# Pairing with an Exposed Strand: A Minibinder on a Glyoxalase-like Domain

## The covered surface

The binder covers an exposed strand near the start of the target chain, together with the neighbouring sheet face and the loops at its rim. The target is a glyoxalase-like domain-containing protein from Actinomycetes, and the binder is a 67-residue minibinder. Every structure and every effect on binding described here comes from a structure prediction model's scoring of the interface; none has been measured.

Target sequence: MATRLVQVNMKARNDSALGRFWAEALGWGMDSEGPGVTNLEPVGFTYPDPAAVCIDIIARPEAKTVKNRVHLDLATTSTAHQAELVARLRKLGATLADVGQGDVPWRVMADPEGNEFCLLAPR

Starting design: SDLRRRVRKAVEELEERLEGDEPKRAVMKVGGFHFLSIVSPDSSLVIHLGPEDIEKVLKKLPEVDLN

Predicted starting complex, target first:
Amino acid sequence: MATRLVQVNMKARNDSALGRFWAEALGWGMDSEGPGVTNLEPVGFTYPDPAAVCIDIIARPEAKTVKNRVHLDLATTSTAHQAELVARLRKLGATLADVGQGDVPWRVMADPEGNEFCLLAPR
Amino acid sequence: SDLRRRVRKAVEELEERLEGDEPKRAVMKVGGFHFLSIVSPDSSLVIHLGPEDIEKVLKKLPEVDLN
């Protein structure tokens, strides 16, 4: 089996709330192994999956104090999908972010924990 | 899922060894697999190493046997 990314781990003050956010953003399932641990994975995932990635979100009481070194980019399937996803994620606590990008076809957002990510233009 | 839990515990042990904000990288041997972990204070990546890549990575990074 080839070398591959299997897992991204994140910290959150509220791991279950961030988990619901990312499960919605990615269309993934959500589960928990116990207090302070939220597990996200696509349908049919087996750890370590030969073709897919999973996410664990671990509770930490501290606020984020440093910029993330990892930035997620999410694909979209249409302009309507991008707009609908922006609206849904804002209802779940995301905010639009301005990082100096100007007039670009993608949308820069921050999740409820302040992590920046992008919704890419379709195509 | 037992393997996923064991990997999470191994990552937590690497996190305890962090010095400031600098990422720490190590090969973790868990459940017959070699994982390369890249650990920062707020996030980490777990990479499954294929058998042809294990030796190459160990030349540059420490191995941590955390079960």

The binder's third strand, residues 43 to 48, lies along target residues 4 to 9, and hydrogen bonds join the two backbones. L45 and I47 of the binder reach the target's L5. The binder's first helix crosses the sheet face, where its R4 meets the acidic E41 and D56 of the target and its R8 meets the target's E33. The starting design is the first parent.

## The first helix and the strand beside it

The first step combines L3K, R8L, S40N and L49M, written L3->K + R8->L + S40->N + L49->M. In the parent, L3 packs against the target's Y47, and R8 forms a salt bridge with E33 while lying over V37 and I58. S40 and L49 only graze the target. After these substitutions, the predicted affinity for the target is much lower, and the parent stays. K3 still meets Y47 and L8 still covers V37 and I58, but the bridge to E33 is gone. Leucine carries no charge to offer that glutamate, which probably contributes.

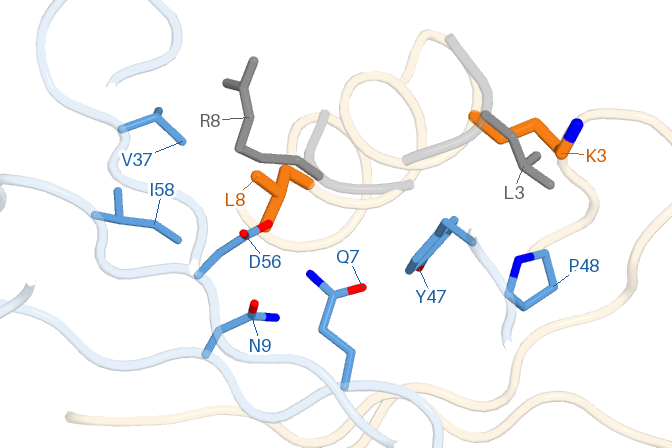
Close-up of R8->L and L3->K, with the old side chains in gray, the new ones in orange and the target's residues, among them V37, Y47 and I58, in blue. Each close-up shows one of several predicted models, with close polar atoms joined by dashes; the text goes by what most predictions agree on, which may be fewer bonds.

The next step is R5->K + L45->D + I47->M + D53->E. L45 sits among the target's L5, V8 and V70, I47 packs on L5, D53 hydrogen-bonds to T3, and R5 lies loosely near E33. Due to this set, the interaction is, by prediction, severely undermined, and the parent is kept. The model finds no reliable placement for the variant, so no new contacts can be read. A charged aspartate in the greasy pocket around position 45 is a likely contributor, though the four changes are not separated.

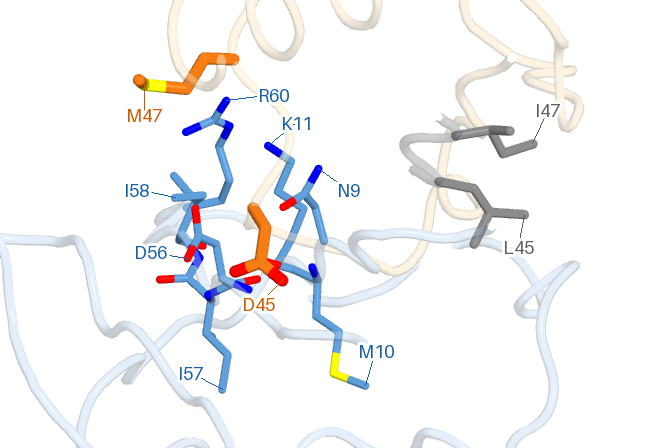
Close-up of L45->D and I47->M, laid onto the parent's pose, with the target's N9, K11, I58 and R60 among the residues drawn.

P41->A changes a loop residue that merely brushes the target's K11. With P41->A applied, binding to the target is presumably maintained, and the parent does not change. A41 touches K11 just as lightly, so there was probably little contact to lose.

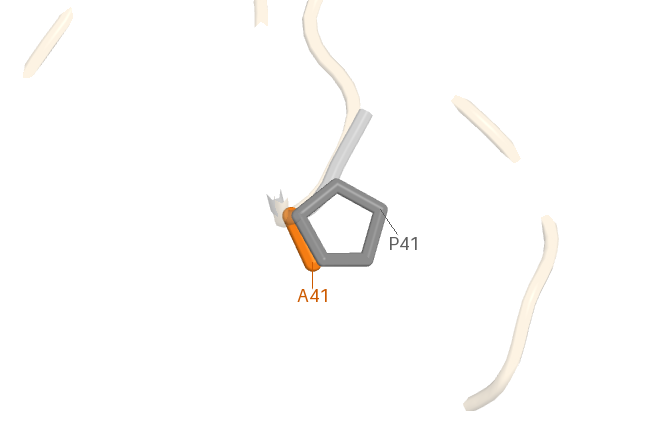
Close-up of P41->A, with no target residue near enough to be drawn.

L3->M returns to the helix residue that packs on the target's Y47. This substitution is expected to leave binding as it is, and the parent remains. M3 keeps the contact with Y47. Leucine and methionine are both nonpolar and of similar size, which probably explains the tolerance.

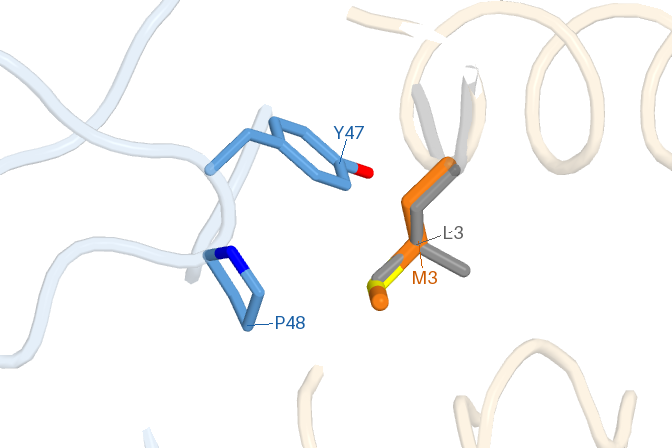
Close-up of L3->M, with the target's Y47 and P48.

The following step is R4->A + E15->W + D21->E + I47->M. R4 is the busiest residue of the helix: it packs on N39, Y47 and C54, bridges to E41 and D56, and its side chain hydrogen-bonds to the backbone of L40 and I55. E15 bridges to the target's K11 and R60, the backbone of D21 hydrogen-bonds to R69, and I47 packs on L5. For this set, the model expects binding to fall steeply, and the parent is retained. A4 keeps only Y47. W15 packs on N9, K11 and I58, M47 spreads over T3, R4 and L5, and the binder's R8 now bridges to D56. Losing the positive charge at position 4 probably hurts, but no share of the drop can be assigned to it.

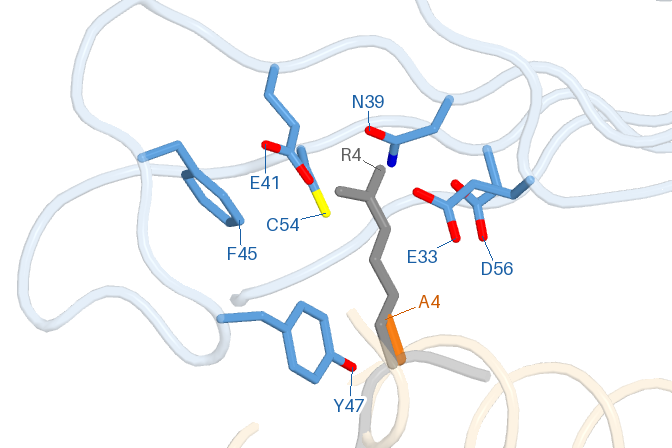
Close-up of R4->A, with the target's E41, Y47, C54 and D56 among the residues drawn.

## The pairing strand and the charged helix face

V46->I + H48->F alters two residues of the pairing strand. V46 packs on the target's Q7, and H48 packs on M1 and R4 and hydrogen-bonds to R4; both also hold backbone hydrogen bonds to the target strand. Summed up in a word, the predicted effect is "better", and this design becomes the new parent. The backbone pairing persists. I46 adds V6 to its contacts, and F48 adds V6 and P48. Larger nonpolar side chains probably cover more of this surface, though the pair was not split.

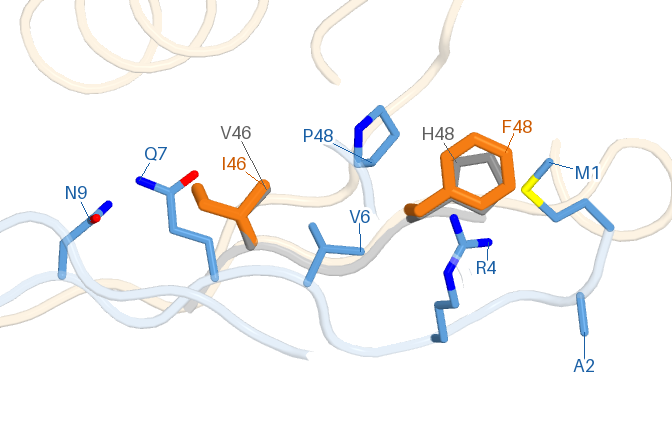
Close-up of H48->F and V46->I, with the target's M1, R4, V6, Q7 and P48 among the residues drawn.

L3->F + R4->Q is made on the new parent, where L3 still packs on Y47 and R4 keeps its full set of contacts with the target. After these substitutions, the predicted affinity for the target is far lower, and the parent stands. F3 covers both Y47 and P48, while Q4 retains Y47 and a hydrogen bond to E41. Glutamine is neutral and cannot replace arginine's salt bridges, a probable factor in the loss.

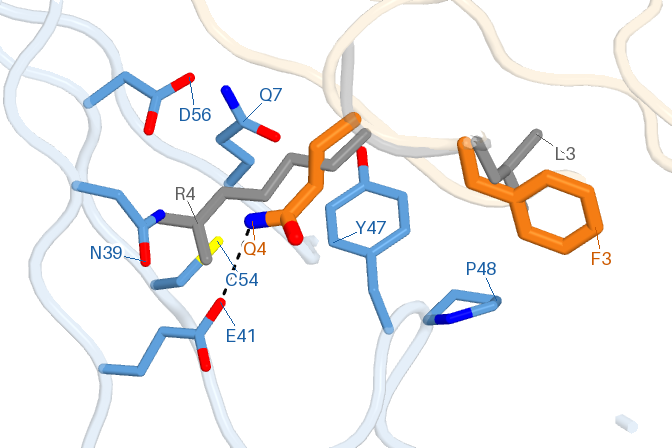
Close-up of R4->Q and L3->F, with the target's E41, Y47, P48 and D56 among the residues drawn.

S1->G + D42->H + S44->M + F48->M comes next. S1 hardly touches the target. D42 pairs with the backbone of K11 and bridges to R60, S44 hydrogen-bonds to N9 through both backbone and side chain, and F48 packs on M1, R4, V6 and P48. Due to this set, the interaction is, by prediction, undermined, and the parent is unchanged. H42 shifts to K64 and V66, M44 packs on N9, and M48 keeps only M1 and P48 besides its backbone bond. The smaller reach at position 48 may matter, but four changes arrive together.

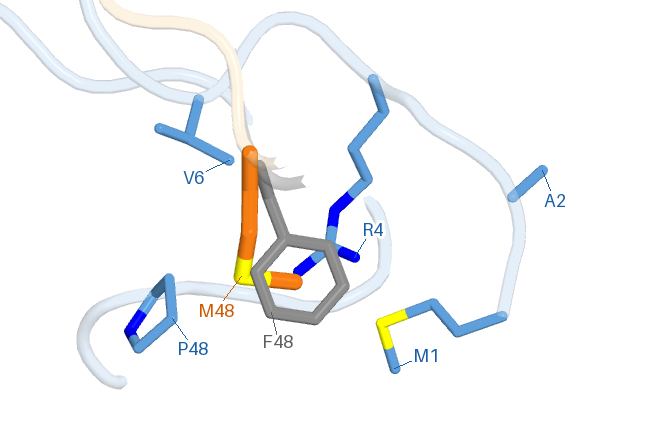
Close-up of F48->M, with the target's M1, R4, V6 and P48 among the residues drawn.

R4->V + E15->L removes two charges from the helix: R4 with its bridges to E41 and D56, and E15 with its bridge to K11. With both applied, binding to the target is presumably much reduced, and the parent is kept. V4 holds only Y47, and L15 barely reaches K11. The binder's R8 picks up D56, evidently without making good the loss. Hydrocarbon side chains cannot pair with the target's charges, the likeliest reason here.

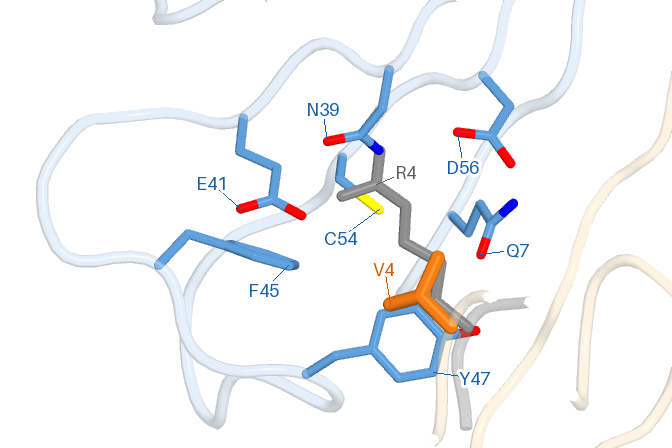
Close-up of R4->V, with the target's N39, E41, Y47 and D56 among the residues drawn.

## Positions 40 and 48 at the rim

S40->F replaces a small polar residue that only grazes the target's R69. It is expected to weaken binding greatly, and the parent remains. The model gives no trustworthy pose for F40, so the contacts leave this result unexplained.

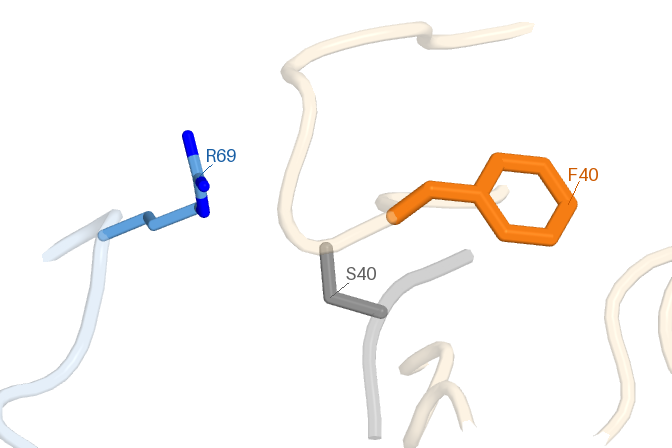
Close-up of S40->F, laid onto the parent's pose, with the target's R69.

S40->F + F48->L repeats that change and also trims F48, which packs on the target's M1, R4, V6 and P48. For the pair, the model expects binding to fall sharply, and the parent does not change. Again no dependable pose emerges. S40->F alone gave the same outcome, so this step says little about leucine at position 48.

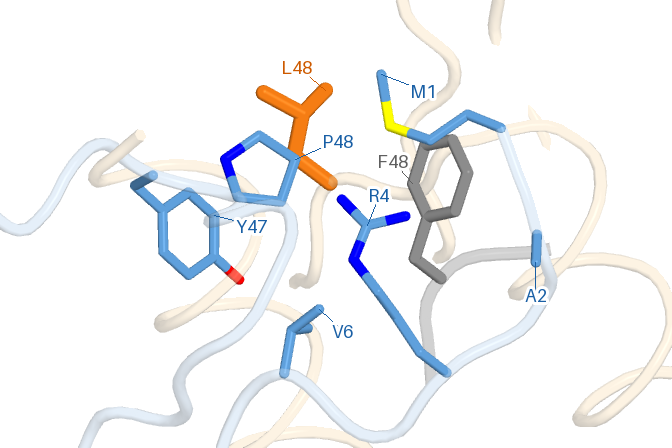
Close-up of F48->L, laid onto the parent's pose, with the target's M1, R4, V6 and P48 among the residues drawn.

V7->P + S44->M + I46->F + F48->L touches the helix and the strand at once. V7 packs on Y47, S44 hydrogen-bonds to N9, I46 covers V6 and Q7, and F48 has the contacts just described. In a word, the predicted effect is "worse", and by a wide margin; the parent stays. No reliable contacts can be listed. Proline fits poorly inside a helix, so V7->P is a plausible contributor, not a proven one.

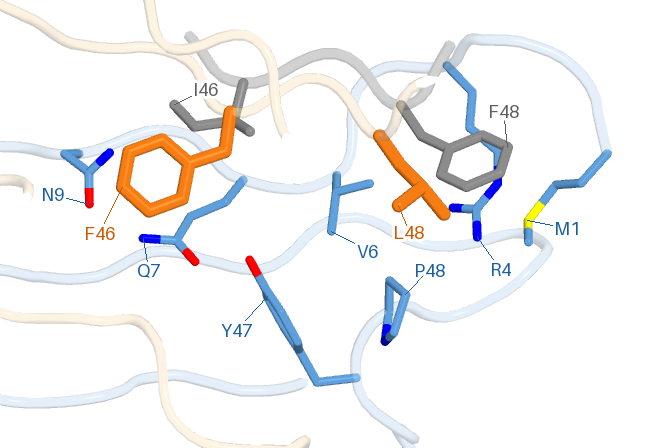
Close-up of I46->F and F48->L, with the target's M1, V6, Q7 and P48 among the residues drawn.

R8->K + F48->Y pairs a charge-preserving change at R8, which bridges to the target's E33, with an added hydroxyl at F48. After these substitutions, the predicted affinity for the target is lower, and the parent is retained. K8 still packs on V37 and I58 but no longer bridges to E33, and Y48 shifts to M1 and A2. The missing bridge is a likely part of the cost, as it may be for R8->L.

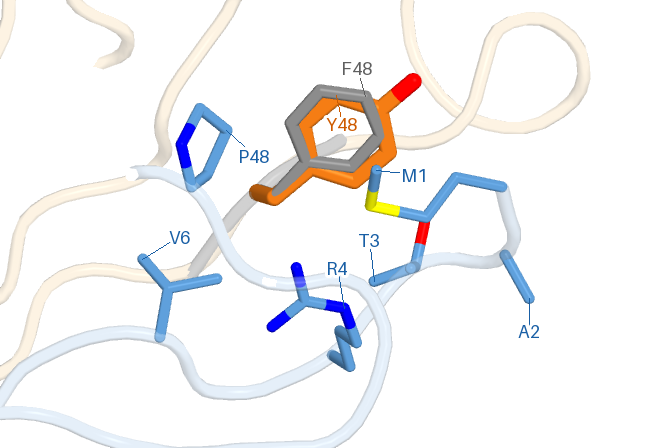
Close-up of F48->Y, with the target's M1, A2, R4 and V6 among the residues drawn.

V11->A + F35->V + S44->E + F48->Y tests tyrosine in other company. V11 lies loosely near N9, F35 packs on V6, and S44 and F48 have their familiar contacts with N9 and with M1, R4, V6 and P48. Due to this set, the interaction is, by prediction, essentially undisturbed, and the parent stands. V35 loses touch with the target, E44 keeps its hydrogen bonds to N9, and Y48 packs on V6, Y47 and P48 and hydrogen-bonds to Y47. Gains and losses probably offset each other.

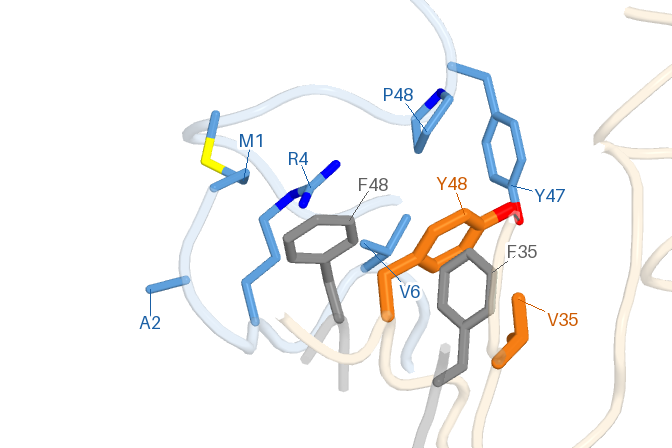
Close-up of F48->Y and F35->V, with the target's R4, V6, Y47 and P48 among the residues drawn.

F48->E stands alone, exchanging the aromatic ring over M1, R4, V6 and P48 for a short acidic chain. With F48->E applied, binding to the target is presumably enhanced, and this design becomes the parent. E48 keeps M1 and the backbone bond to the target's R4, and adds a salt bridge to that arginine. The attraction of opposite charges probably outweighs the lost packing.

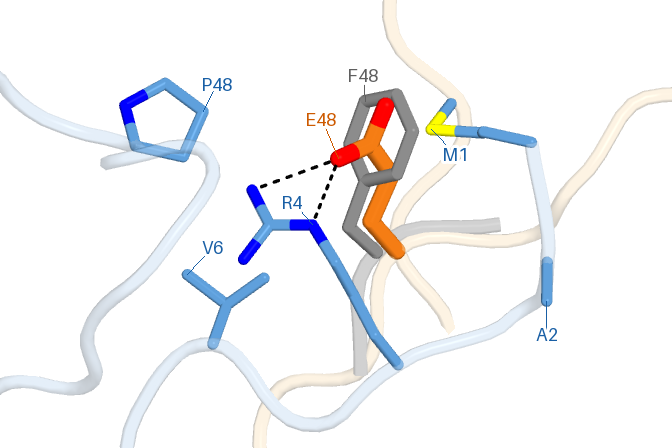
Close-up of F48->E, with the target's M1, R4, V6 and P48 among the residues drawn.

## The turn into the pairing strand and the proline patch

D2->E + S40->F + D42->W + S44->A is made on the glutamate-48 parent. D2 and S40 have no steady contact with the target, D42 lies loosely near K11 and R69, and S44 hydrogen-bonds to N9. The set is expected to improve binding, and it gives the next parent. F40 packs on R69 and V70, while W42 covers K11, R60, E62, A63 and K64 and pairs with the backbone of K11. A44 keeps its backbone bond to N9, and E2 still touches nothing. The broad aromatic surfaces are the likely source of the gain, but the four changes are not separated.

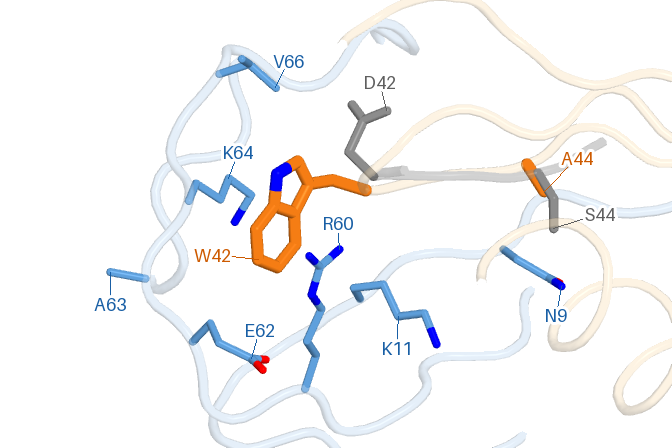
Close-up of D42->W and S44->A, with the target's K11, R60, E62, A63 and K64 among the residues drawn.

S43->P changes the residue next to W42, a serine that hydrogen-bonds to the target's N68 and packs on V70. For S43->P, the model expects binding to fall, and the parent is kept. P43 packs on V8 and V70, and W42 loses both its backbone bond to K11 and its packing on R60. Proline's side chain cannot form the hydrogen bond to N68, which probably adds to the loss.

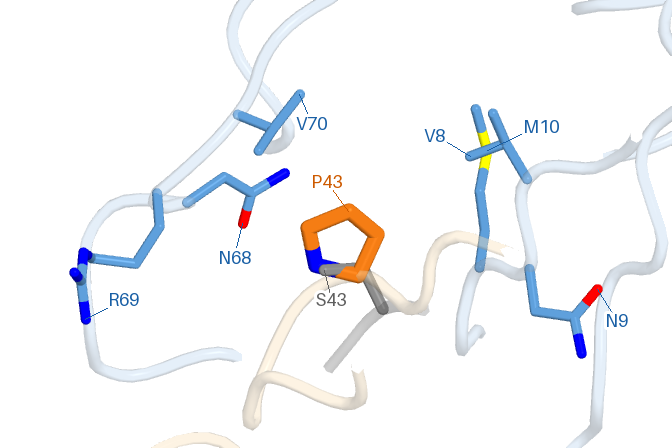
Close-up of S43->P, with the target's V8, N68, R69 and V70 among the residues drawn.

F33->Y adds a hydroxyl to a ring that packs on the target's P48. In a word, its predicted effect is "neutral", and the parent stays. Y33 keeps the contact with P48; the two rings are alike in size, which probably accounts for the result.

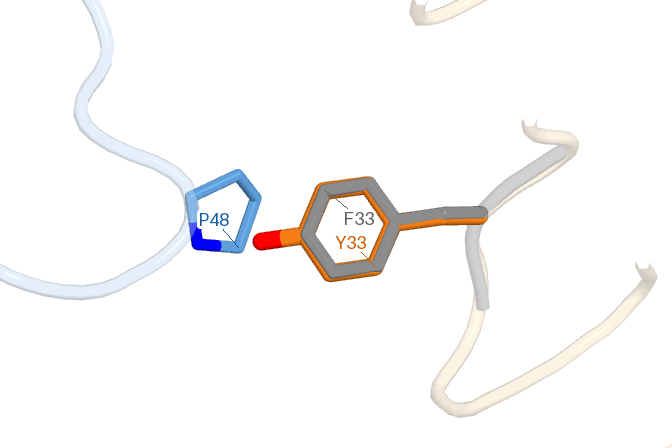
Close-up of F33->Y, with the target's P48.

The best design overall is therefore the one carrying V46->I, F40, W42, A44, E48 and the silent D2->E. It is predicted to bind far better than the starting design, with a confidently modelled interface.

Final design: SELRRRVRKAVEELEERLEGDEPKRAVMKVGGFHFLSIVFPWSALIIELGPEDIEKVLKKLPEVDLN

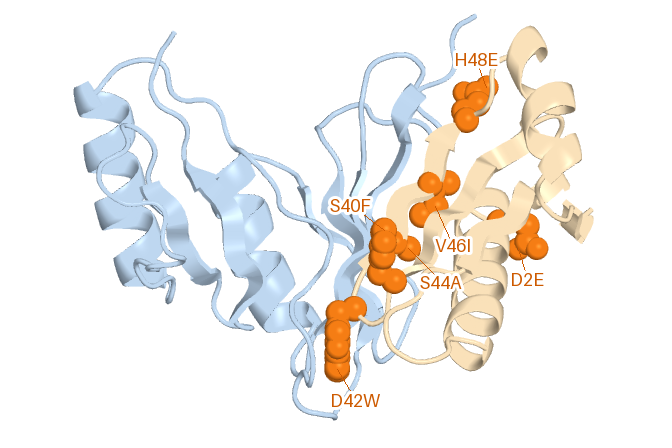
The whole final complex, with the target in pale blue, the binder in pale orange and the side chains that differ from the start shown as orange spheres.

## What this target asks of a binder

The predictions favor a strand that pairs with target residues 4 to 9 and carries nonpolar side chains at positions 45, 46 and 47, facing L5, V6, V8 and V70. Aspartate at 45 and methionine at 47 appear only in sets that fare much worse, so they are doubtful rather than excluded.

On the helix, the predictions favor arginine at 4, facing E41 and D56, and at 8, facing E33. Alanine, glutamine and valine at 4, and leucine and lysine at 8, all occur in weakened sets, though always with other changes. Position 3 asks only for a nonpolar contact with Y47, since methionine serves as well as leucine.

Position 48 gives the clearest lesson: glutamate, tested alone, is predicted to be better than phenylalanine beside the target's R4. At 40 and 42, large aromatics are favored together in the final setting, yet phenylalanine at 40 was predicted to be harmful by itself in an earlier parent, so its value depends on context. Serine at 43 is worth keeping and proline there is best avoided. Positions 33 and 41 tolerate the small changes tried.